# Fitting a nanobody to a Leptonema illini methyltransferase

This site on methyltransferase type 11 from Leptonema illini mixes aromatic and aliphatic surfaces with histidines and charged side chains. The chemical problem is to cover the oily parts without leaving buried polar groups unpaired.

Target sequence: MNLRTPWNRHYQTEKSRQLYPDENLVRLLAAARSELNPENASALDYGFGSGRHLYLLQEMRFGRIAGCEISEVACEQGRQSFPEMDLRLVTEAEITGAVITEAESKLPFDDASFDVIVCWGVLHYLSDSGRMRLLEEFSRLLTPRGLFVGTLRSNRDTHFAHSDVSDASMTLFSEEDARTLLDRFFKDVELGHMERTPIGKLDQRIAHWFFRARRS

Starting nanobody: EVQLVESGGGLVRAGGSLRLSCAASLRIPSSFGIAMGWFRQDPGKEREFVAAIILAFGITSYPDSVKGRFTISKDNARNAVYLQMNNLKPEDTAVYYCAVFDLEFNFFDEADYWGQGTQVTVSS

The predicted pose of the binder on its target:
């Protein structure tokens, strides 16, 4: 069967909505495992999508796992796959900050509820104000020694370098801009960089900063 | 499984316009990096990226060859995207395919779902 046809991808996507965890997230969490003590810790996966990192957190045996998603479909699928987890649908207004009253700006969790927050493949889609509000919320939600791990789309990426016709554009971050952003809300910020090219097309890149940080 | 149905192709004179539509059979899980887009292909060649829109945020992307002439838009209620193609040129002649992909993982030619395609022919 031709691997380029939609039918070949159909079989793979139906069964492999089990997308693999990101290798760099696995390495970050493994390196922090003894400090985290997962069986006595709470973790949040913000923007859990297909659930690949919910699965990672489950395999690490975190004592409490919660998740947030903007997609009703993704949230429904996640609840079906992980019925024991606290998976919440959040509105676009709560994420983007475009239409938020002061009373509606908070995520539905208590202060200092999570020892780990994972936010992978999310922040660079948000408006500047929405990203700032979400990072402030993550700071509120982390325990005093809590760990924040996530990504920001790198300015070395080639996919969305510019657009002439949209009111919104995805932000691509330089190293300096990524560090400046994260230093506003967190301490001990450490950055790594990851990129991938397709085979045979080295001028195309998907690129991210990945990072870890601590509550200030 | 999501099925994508394109419509709106046809024959048009150079300088003319067409509007392509692509409807998804099921609600697409419009999580953060999920996008719909358009590709086009001449026989015997690789598919060429034409336009994409991130469904949750409305962020768009175009290659230089169509920028300023083509506009992608979305209708989340109908699970549909549209491609308005203005000032068409003979070089725009191709089969146009709708696609769904995740921009966190997919390069432009690695979409998760493809439509069957709709022919666009631009005569001089």
């Amino acid at each position: 069967m031709n691997l380029r046809t939609p039918w070949n991808r159909h079989y793979q996507t139906e069964k492999s909505r089990q997308l693999y965890p990101d290798e760099n997230l696995v390495r970050l969490l493994a390196a922090a495992r003894s400090e985290l003590n997962p069986e006595n810790a709470s973790a949040l996966d913000y923007g859990f999508g297909s659930g690949r990192h919910l699965y990672l957190l489950q395999e690490m045996r975190f004592g409490r796992i919660a998740g947030c998603e903007i997609s009703e479909v993704a949230c429904e699928q996640g609840r079906q796959s992980f019925p024991e987890m606290d998976l919440r649908l959040v509105t676009e207004a709560e994420i983007t900050g475009a239409v938020i009253t002061e009373a509606e700006s908070k995520l539905p969790f208590d202060d200092a509820s999570f020892d780990v927050i994972v936010c992978w493949g999310v922040l660079h889609y948000l408006s500047d104000s929405g990203r700032m509000r979400l990072l402030e919320e993550f700071s509120r939600l982390l325990t005093p020694r809590g760990l924040f791990v996530g990504t920001l789309r790198s300015n070395r990426d080639t996919h969305f370098a510019h657009s002439d016709v949209s009111d919104a554009s995805m932000t691509l971050f330089s190293e300096e801009d990524a560090r400046t952003l994260l230093d506003r809300f967190f301490k001990d910020v450490e950055l790594g960089h990851m990129e991938r090219t397709p085979i045979g097309k080295l001028d195309q890149r998907i690129a991210h900063w990945f990072f870890r940080a601590r509550r200030s | 499984e999501v099925q994508l149905v394109e419509s709106g192709g046809g024959l048009v004179r150079a300088g003319g316009s067409l509007r392509l539509s692509c409807a998804a059979s099921l609600r697409i899980p419009s999580s953060f990096g999920i996008a719909m887009g358009w590709f086009r292909q001449d026989p015997g060649k690789e598919r060429e990226f034409v336009a994409a829109i991130i469904l949750a945020f409305g962020i768009t992307s175009y290659p230089d060859s169509v920028k300023g002439r083509f506009t992608i838009s979305k209708d989340n209620a109908r699970n549909a995207v549209y491609l308005q193609m203005n000032n068409l040129k003979p070089e725009d002649t191709a089969v146009y395919y709708c696609a769904v992909f995740d921009l966190e993982f997919n390069f432009f030619d690695e979409a998760d779902y493809w439509g069957q395609g709709t022919q666009v022919t631009v005569s001089s």

Each step mutates the parent, the best design so far. All structures and binding effects are computed predictions, not experimental findings. Residues are numbered sequentially along each chain, without an antibody numbering scheme.

## Step 1: S30G

In the binder's CDR1, S30 makes a backbone hydrogen bond to target S71. The predicted binding verdict on S30G is steady, and the parent stays. Glycine keeps the bond, which suggests that the serine side chain adds little.

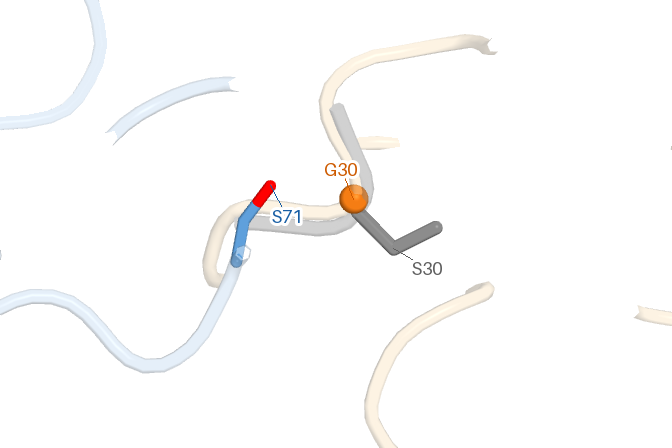
S30G beside target S71, with the old side chain gray, the new one orange and target residues blue. Each close-up shows one of several predicted models, with close polar atoms joined by dashes; some don't hold up in repeat predictions, and the text doesn't count them.

## Step 2: D112S

D112, in CDR3, only grazes target T13. According to the model, D112S likely has no effect on binding, and it is not kept. Serine brushes target S16 instead, apparently trading one marginal contact for another.

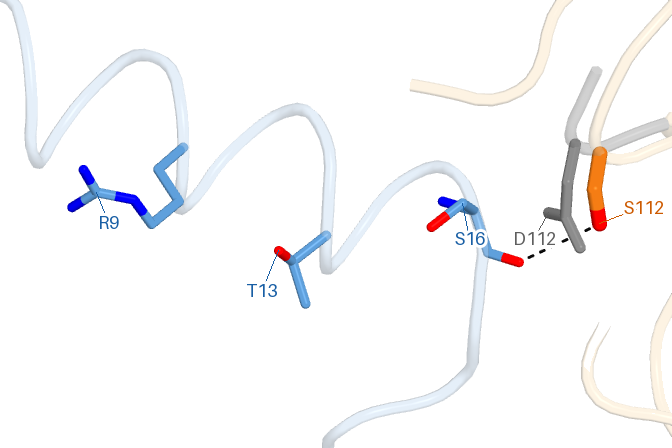
D112S with target R9, T13 and S16.

## Step 3: N106E

N106, also in CDR3, lightly contacts target H159 and I206. N106E registers as a large predicted regression from the parent. The binder adopts a different pose, with glutamate just reaching target R52 and R196. Those charges should suit an acid, so the contacts alone do not explain the loss.

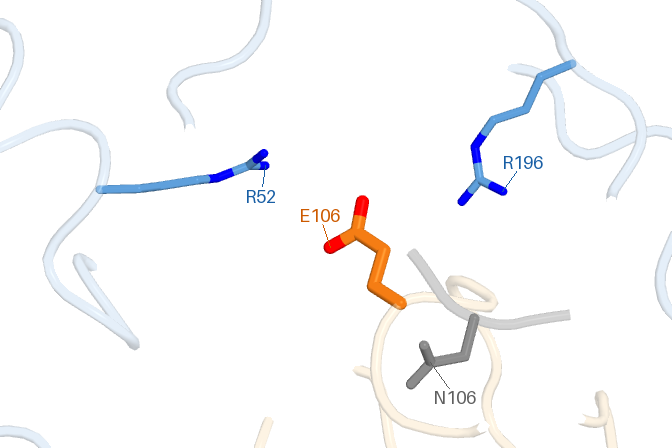
N106E with target R52 and R196.

## Step 4: I54F

In CDR2, I54 rests against target Y125 and F160. After I54F, the binder is expected to lose affinity relative to the parent. Phenylalanine keeps both partners and adds target M170, so extra contact is no guarantee of a gain. The ring may fit this space less comfortably than isoleucine.

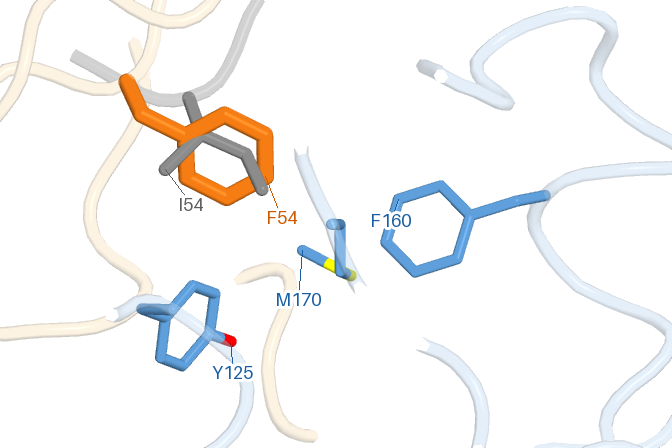
I54F with target Y125, F160 and M170.

## Step 5: S30K+F105Y+F107L+A111W

Binder S30 bonds to target S71, while A111 has no stable partner. Binder F105 lies against target R52 and makes a backbone hydrogen bond to R196. Binder F107 nestles among target H159, R196, T197, P198, Q204, R205 and I206. The computed verdict on these mutations is much worse binding.

The pose shifts. Binder K30 keeps its bond, W111 stays unengaged, and Y105 meets target R17, Y20 and R52. L107 holds none of the old ring's contacts, a plausible cause that this combination cannot isolate.

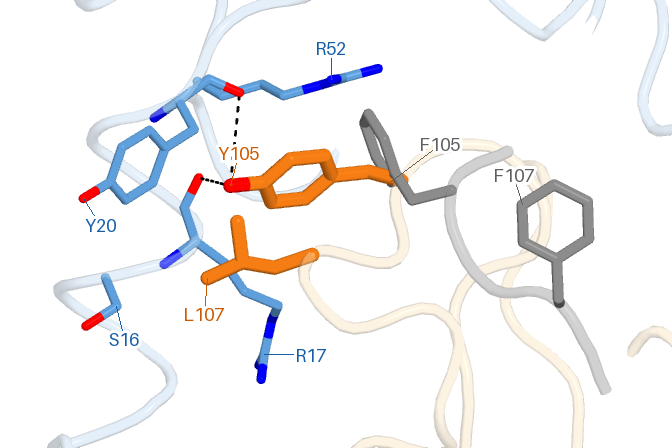
F107L and F105Y with target S16, R17, Y20 and R52, the old binder overlaid on the new pose.

## Step 6: F32V

F32 of CDR1 sits in a pocket formed by target G47, I70, I95, V122 and Y125. The model suggests that F32V greatly diminishes binding. Valine retains only Y125, and the pose moves. It is probably too short to span the pocket as the ring does.

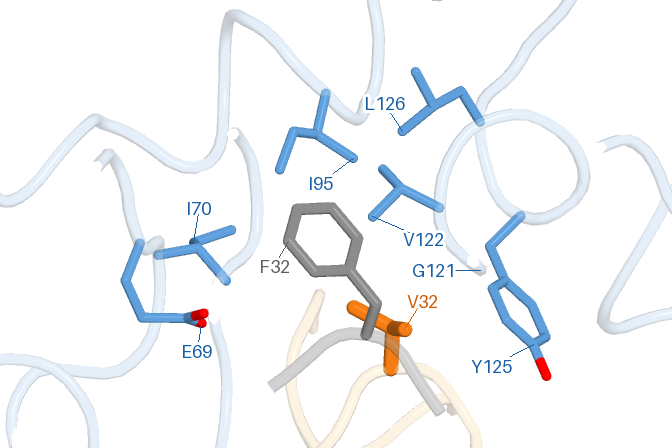
F32V with target I70, I95, V122, Y125 and their neighbors.

## Step 7: F101A+F105I+N106L+Y113N

In CDR3, F101 and Y113 lack stable target contacts, F105 engages target R52 and R196, and N106 skims target H159 and I206. This combination ranks as a predicted improvement and becomes the parent.

Binder I105 preserves the old contacts and, together with L106, packs against target Q18. That glutamine also gains a backbone hydrogen bond with binder D102 and a glancing contact with A101, while N113 stays free. These additions may outweigh some packing lost by binder F107 and F108, but no single mutation can take the credit.

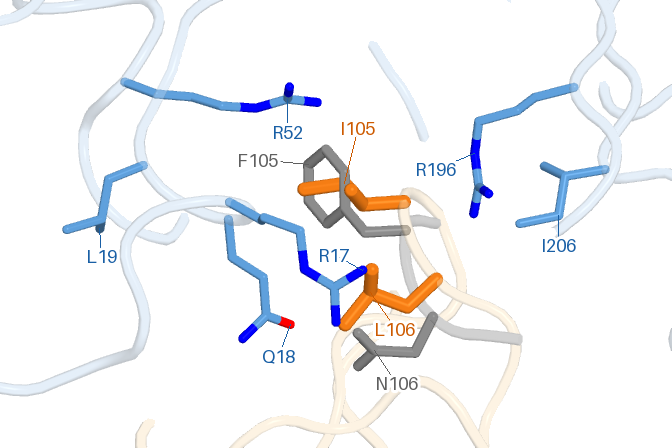
F105I and N106L with target R17, Q18, L19, R52, R196 and I206.

## Step 8: F32W+I105T+F107R+N113L

In the new parent, F32 fills its pocket, I105 leans on target R52, F107 occupies the target patch around P198, and N113 is unengaged. After these mutations, the binder is predicted to show a large loss in affinity.

Binder W32 adds a hydrogen bond to target E69, but the pose shifts and neighboring CDR1 contacts break, perhaps through crowding. T105 loses target R52, R107 bonds to target Q204 but leaves P198 and R205, and L113 grazes target W7. The blame may be shared.

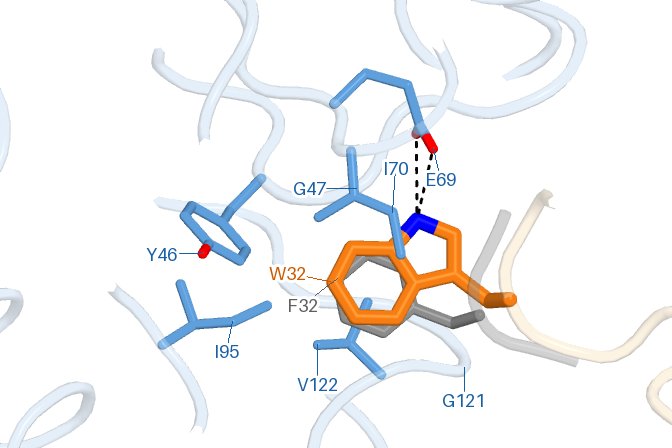
F32W with target Y46, G47, E69, I70, I95, G121 and V122.

## Step 9: F57V

F57 of CDR2 covers target I70, Y125 and L126. The modelled verdict on F57V is worsened binding. Valine reaches only Y125. Although binder F32 picks up target L126, this hydrophobic surface seems to need the reach of a ring at 57.

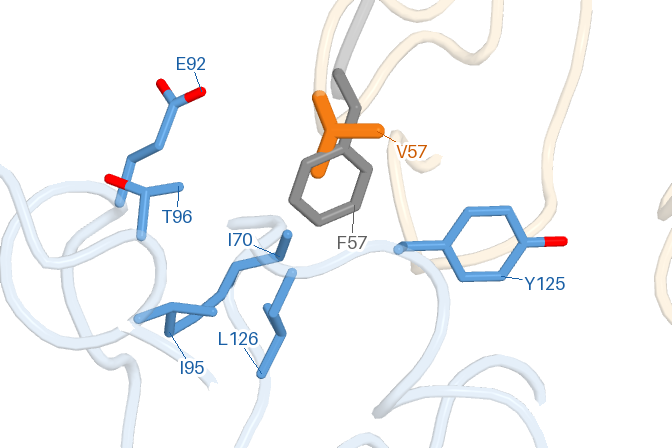
F57V with target I70, Y125, L126 and their neighbors.

## Step 10: I28L+F32V+E104N+L106Q

Binder I28 skims target S71 and V73, F32 holds its pocket, and L106 meets target Q18. Binder E104 forms a salt bridge with target R153 and hydrogen bonds with H124, Y125 and H208. By the model's account, these mutations likely weaken binding sharply.

Binder N104 still bonds to target H124 and Y125 but loses R153 and H208, plausibly because it is shorter and neutral. V32 covers less of the pocket, and L28 and Q106 make only faint contacts. F32V is damaging alone in step 6, so the cost of E104N is uncertain.

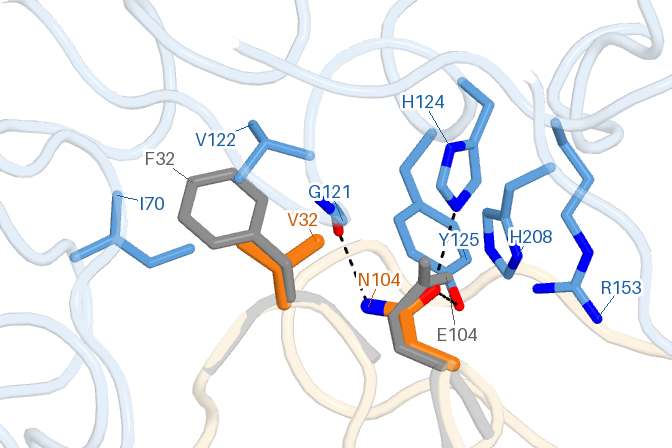
E104N and F32V with target I70, G121, V122, H124, Y125, R153 and H208.

## Step 11: F32Y+S61Y+E104P+D112N

Binder F32 and E104 occupy the pocket and the polar network, respectively. S61 bonds to the backbone of target H159, and D112 pairs with target R17. The set comes out as a large computed regression from the parent.

In a shifted pose, binder Y32 bonds to target Y46, and Y61 meets target F160, S163 and M170. N112 loses the salt bridge, and P104 touches only target I206. Proline cannot replace glutamate's polar bonds, which probably contributes to the loss.

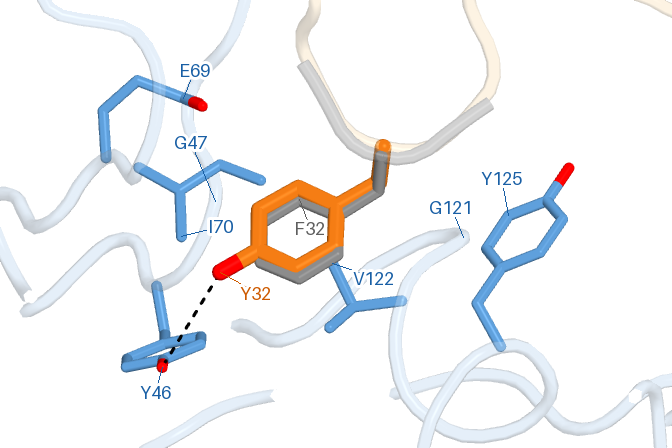
F32Y with target Y46, G47, E69, I70, G121, V122 and Y125.

## Step 12: P29T+S31D+F107L+D109S

Binder P29 rests on target V73 and A74, and S31 bonds to target E69. F107 covers its patch, while D109 pairs with target K201. After these mutations, affinity is expected to fall far below the parent's.

The pose moves. T29 loses target A74, and D31 leaves target E69 for G49, possibly through charge repulsion. L107 keeps much of its patch, while S109 exchanges the salt bridge for hydrogen bonds to target D164. The individual costs cannot be separated.

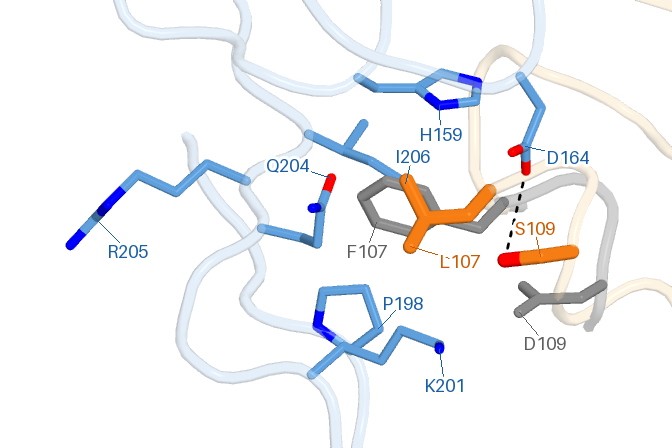
F107L and D109S with target H159, D164, P198, K201, Q204, R205 and I206.

## Step 13: F107W

Binder F107 contacts target H159, P198, Q204, R205 and I206. The predicted verdict on F107W is improved binding, and the mutation is carried forward.

Tryptophan keeps these partners, reaches target T158 and hydrogen-bonds to Q204. Binder S61 and F108 also gain bonds to target H159. The indole, a broad ring system with an NH donor, likely suits this partly polar patch.

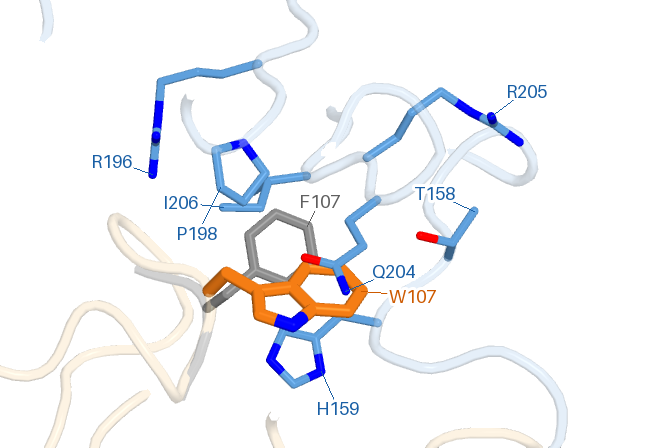
F107W with target T158, H159, R196, P198, Q204, R205 and I206.

## Step 14: I54S+F57P+I59F+L106V

Binder I54, F57 and I59 surround target Y125, extending to I70, L126, F160 and A168 through M170. L106 now only grazes target H159, R196 and I206. The model indicates that these mutations likely diminish binding.

The pose shifts, and V106 remains peripheral. S54 scarcely reaches target Y125, P57 keeps only that tyrosine, and F59 loses target F160. Thinner hydrophobic cover from CDR2 is a reasonable explanation.

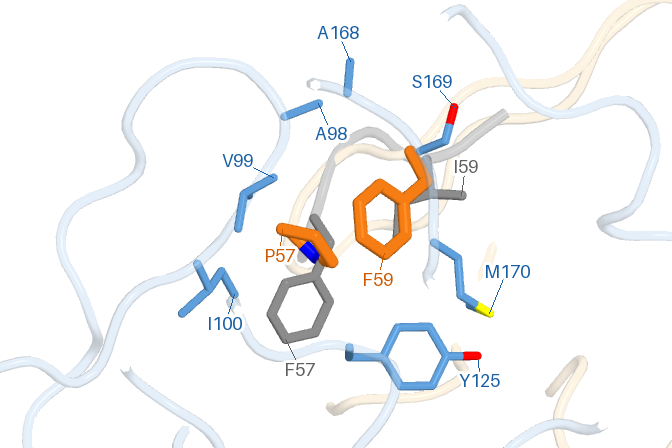
I59F and F57P with target Y125, A168, S169, M170 and their neighbors.

## Step 15: F108L

Binder F108 makes a backbone hydrogen bond to target H159. F108L registers as a predicted regression from the parent. Leucine merely brushes H159, and binder R47, F49 and I59 each lose a target contact. The phenyl ring may help indirectly, by holding CDR3 and its surroundings in position.

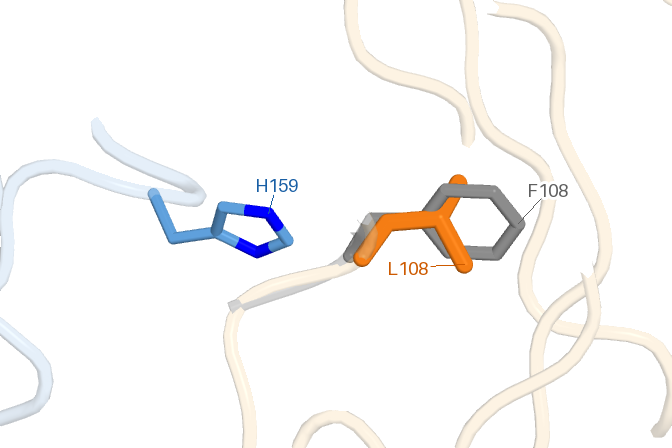
F108L with target H159.

## Step 16: F57L+I105D+W107F+F108P

Binder F57 spans target I70, Y125 and L126, I105 meets target R52, and W107 and F108 bond to target Q204 and H159, respectively. After these mutations, the binder shows a large modelled loss in affinity.

In the shifted pose, L57 keeps only target Y125, D105 leaves target R52, and F107 and P108 lack those hydrogen bonds. The losses at 57, 107 and 108 echo the single mutations there and probably accumulate.

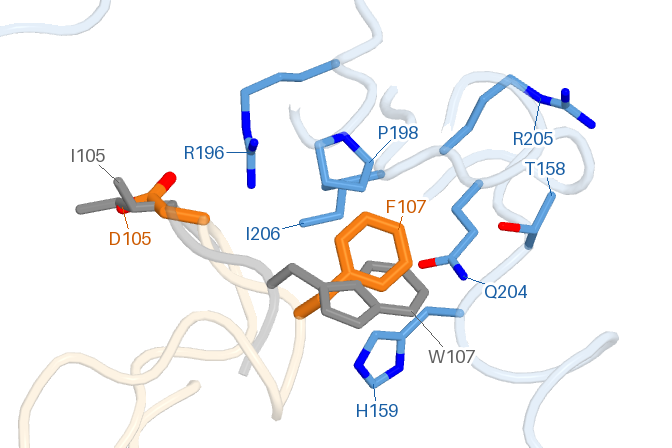
W107F and I105D with target T158, H159, R196, P198, Q204, R205 and I206.

## The resulting design: F101A+F105I+N106L+F107W+Y113N

The best design combines steps 7 and 13. It is predicted to bind far better than the start, with a confidently modelled interface.

Final sequence: EVQLVESGGGLVRAGGSLRLSCAASLRIPSSFGIAMGWFRQDPGKEREFVAAIILAFGITSYPDSVKGRFTISKDNARNAVYLQMNNLKPEDTAVYYCAVADLEILWFDEADNWGQGTQVTVSS

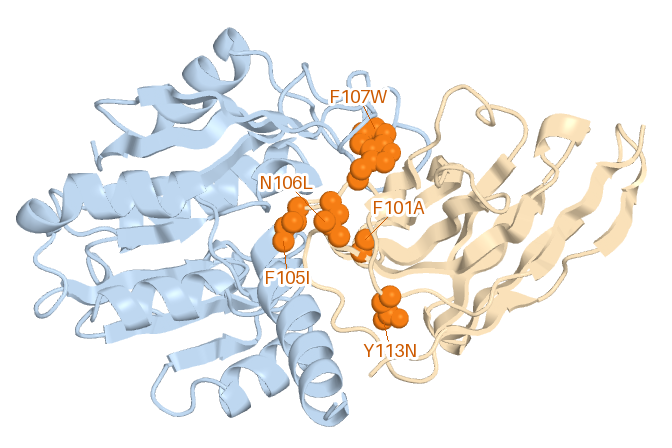
The final complex, with the target pale blue, the binder pale orange and side chains that differ from the start as orange spheres.

## What this target wants

The predictions favor three aromatic anchors on the binder: F32 in the pocket by target V122, F57 across target I70, Y125 and L126, and W107 in the target's H159, P198 and Q204 patch. Binder I54 and I59 complete the cover over target Y125 and F160, and F108 seems to provide support.

The favored design also keeps binder E104 in its polar network with target R153, plus salt bridges from R27 to target E72 and D109 to target K201. Aliphatic residues at 105 and 106 are supported only as part of a combination, and their packing on target Q18 does not persist in the final model.

Binder positions 30 and 112 tolerate the small residues tried singly. The predictions argue against shrinking the anchors, or placing phenylalanine at 54, glutamate at 106 or leucine at 108. Larger rings at 32 and replacements for E104 also warrant caution, although they are tested only alongside other mutations.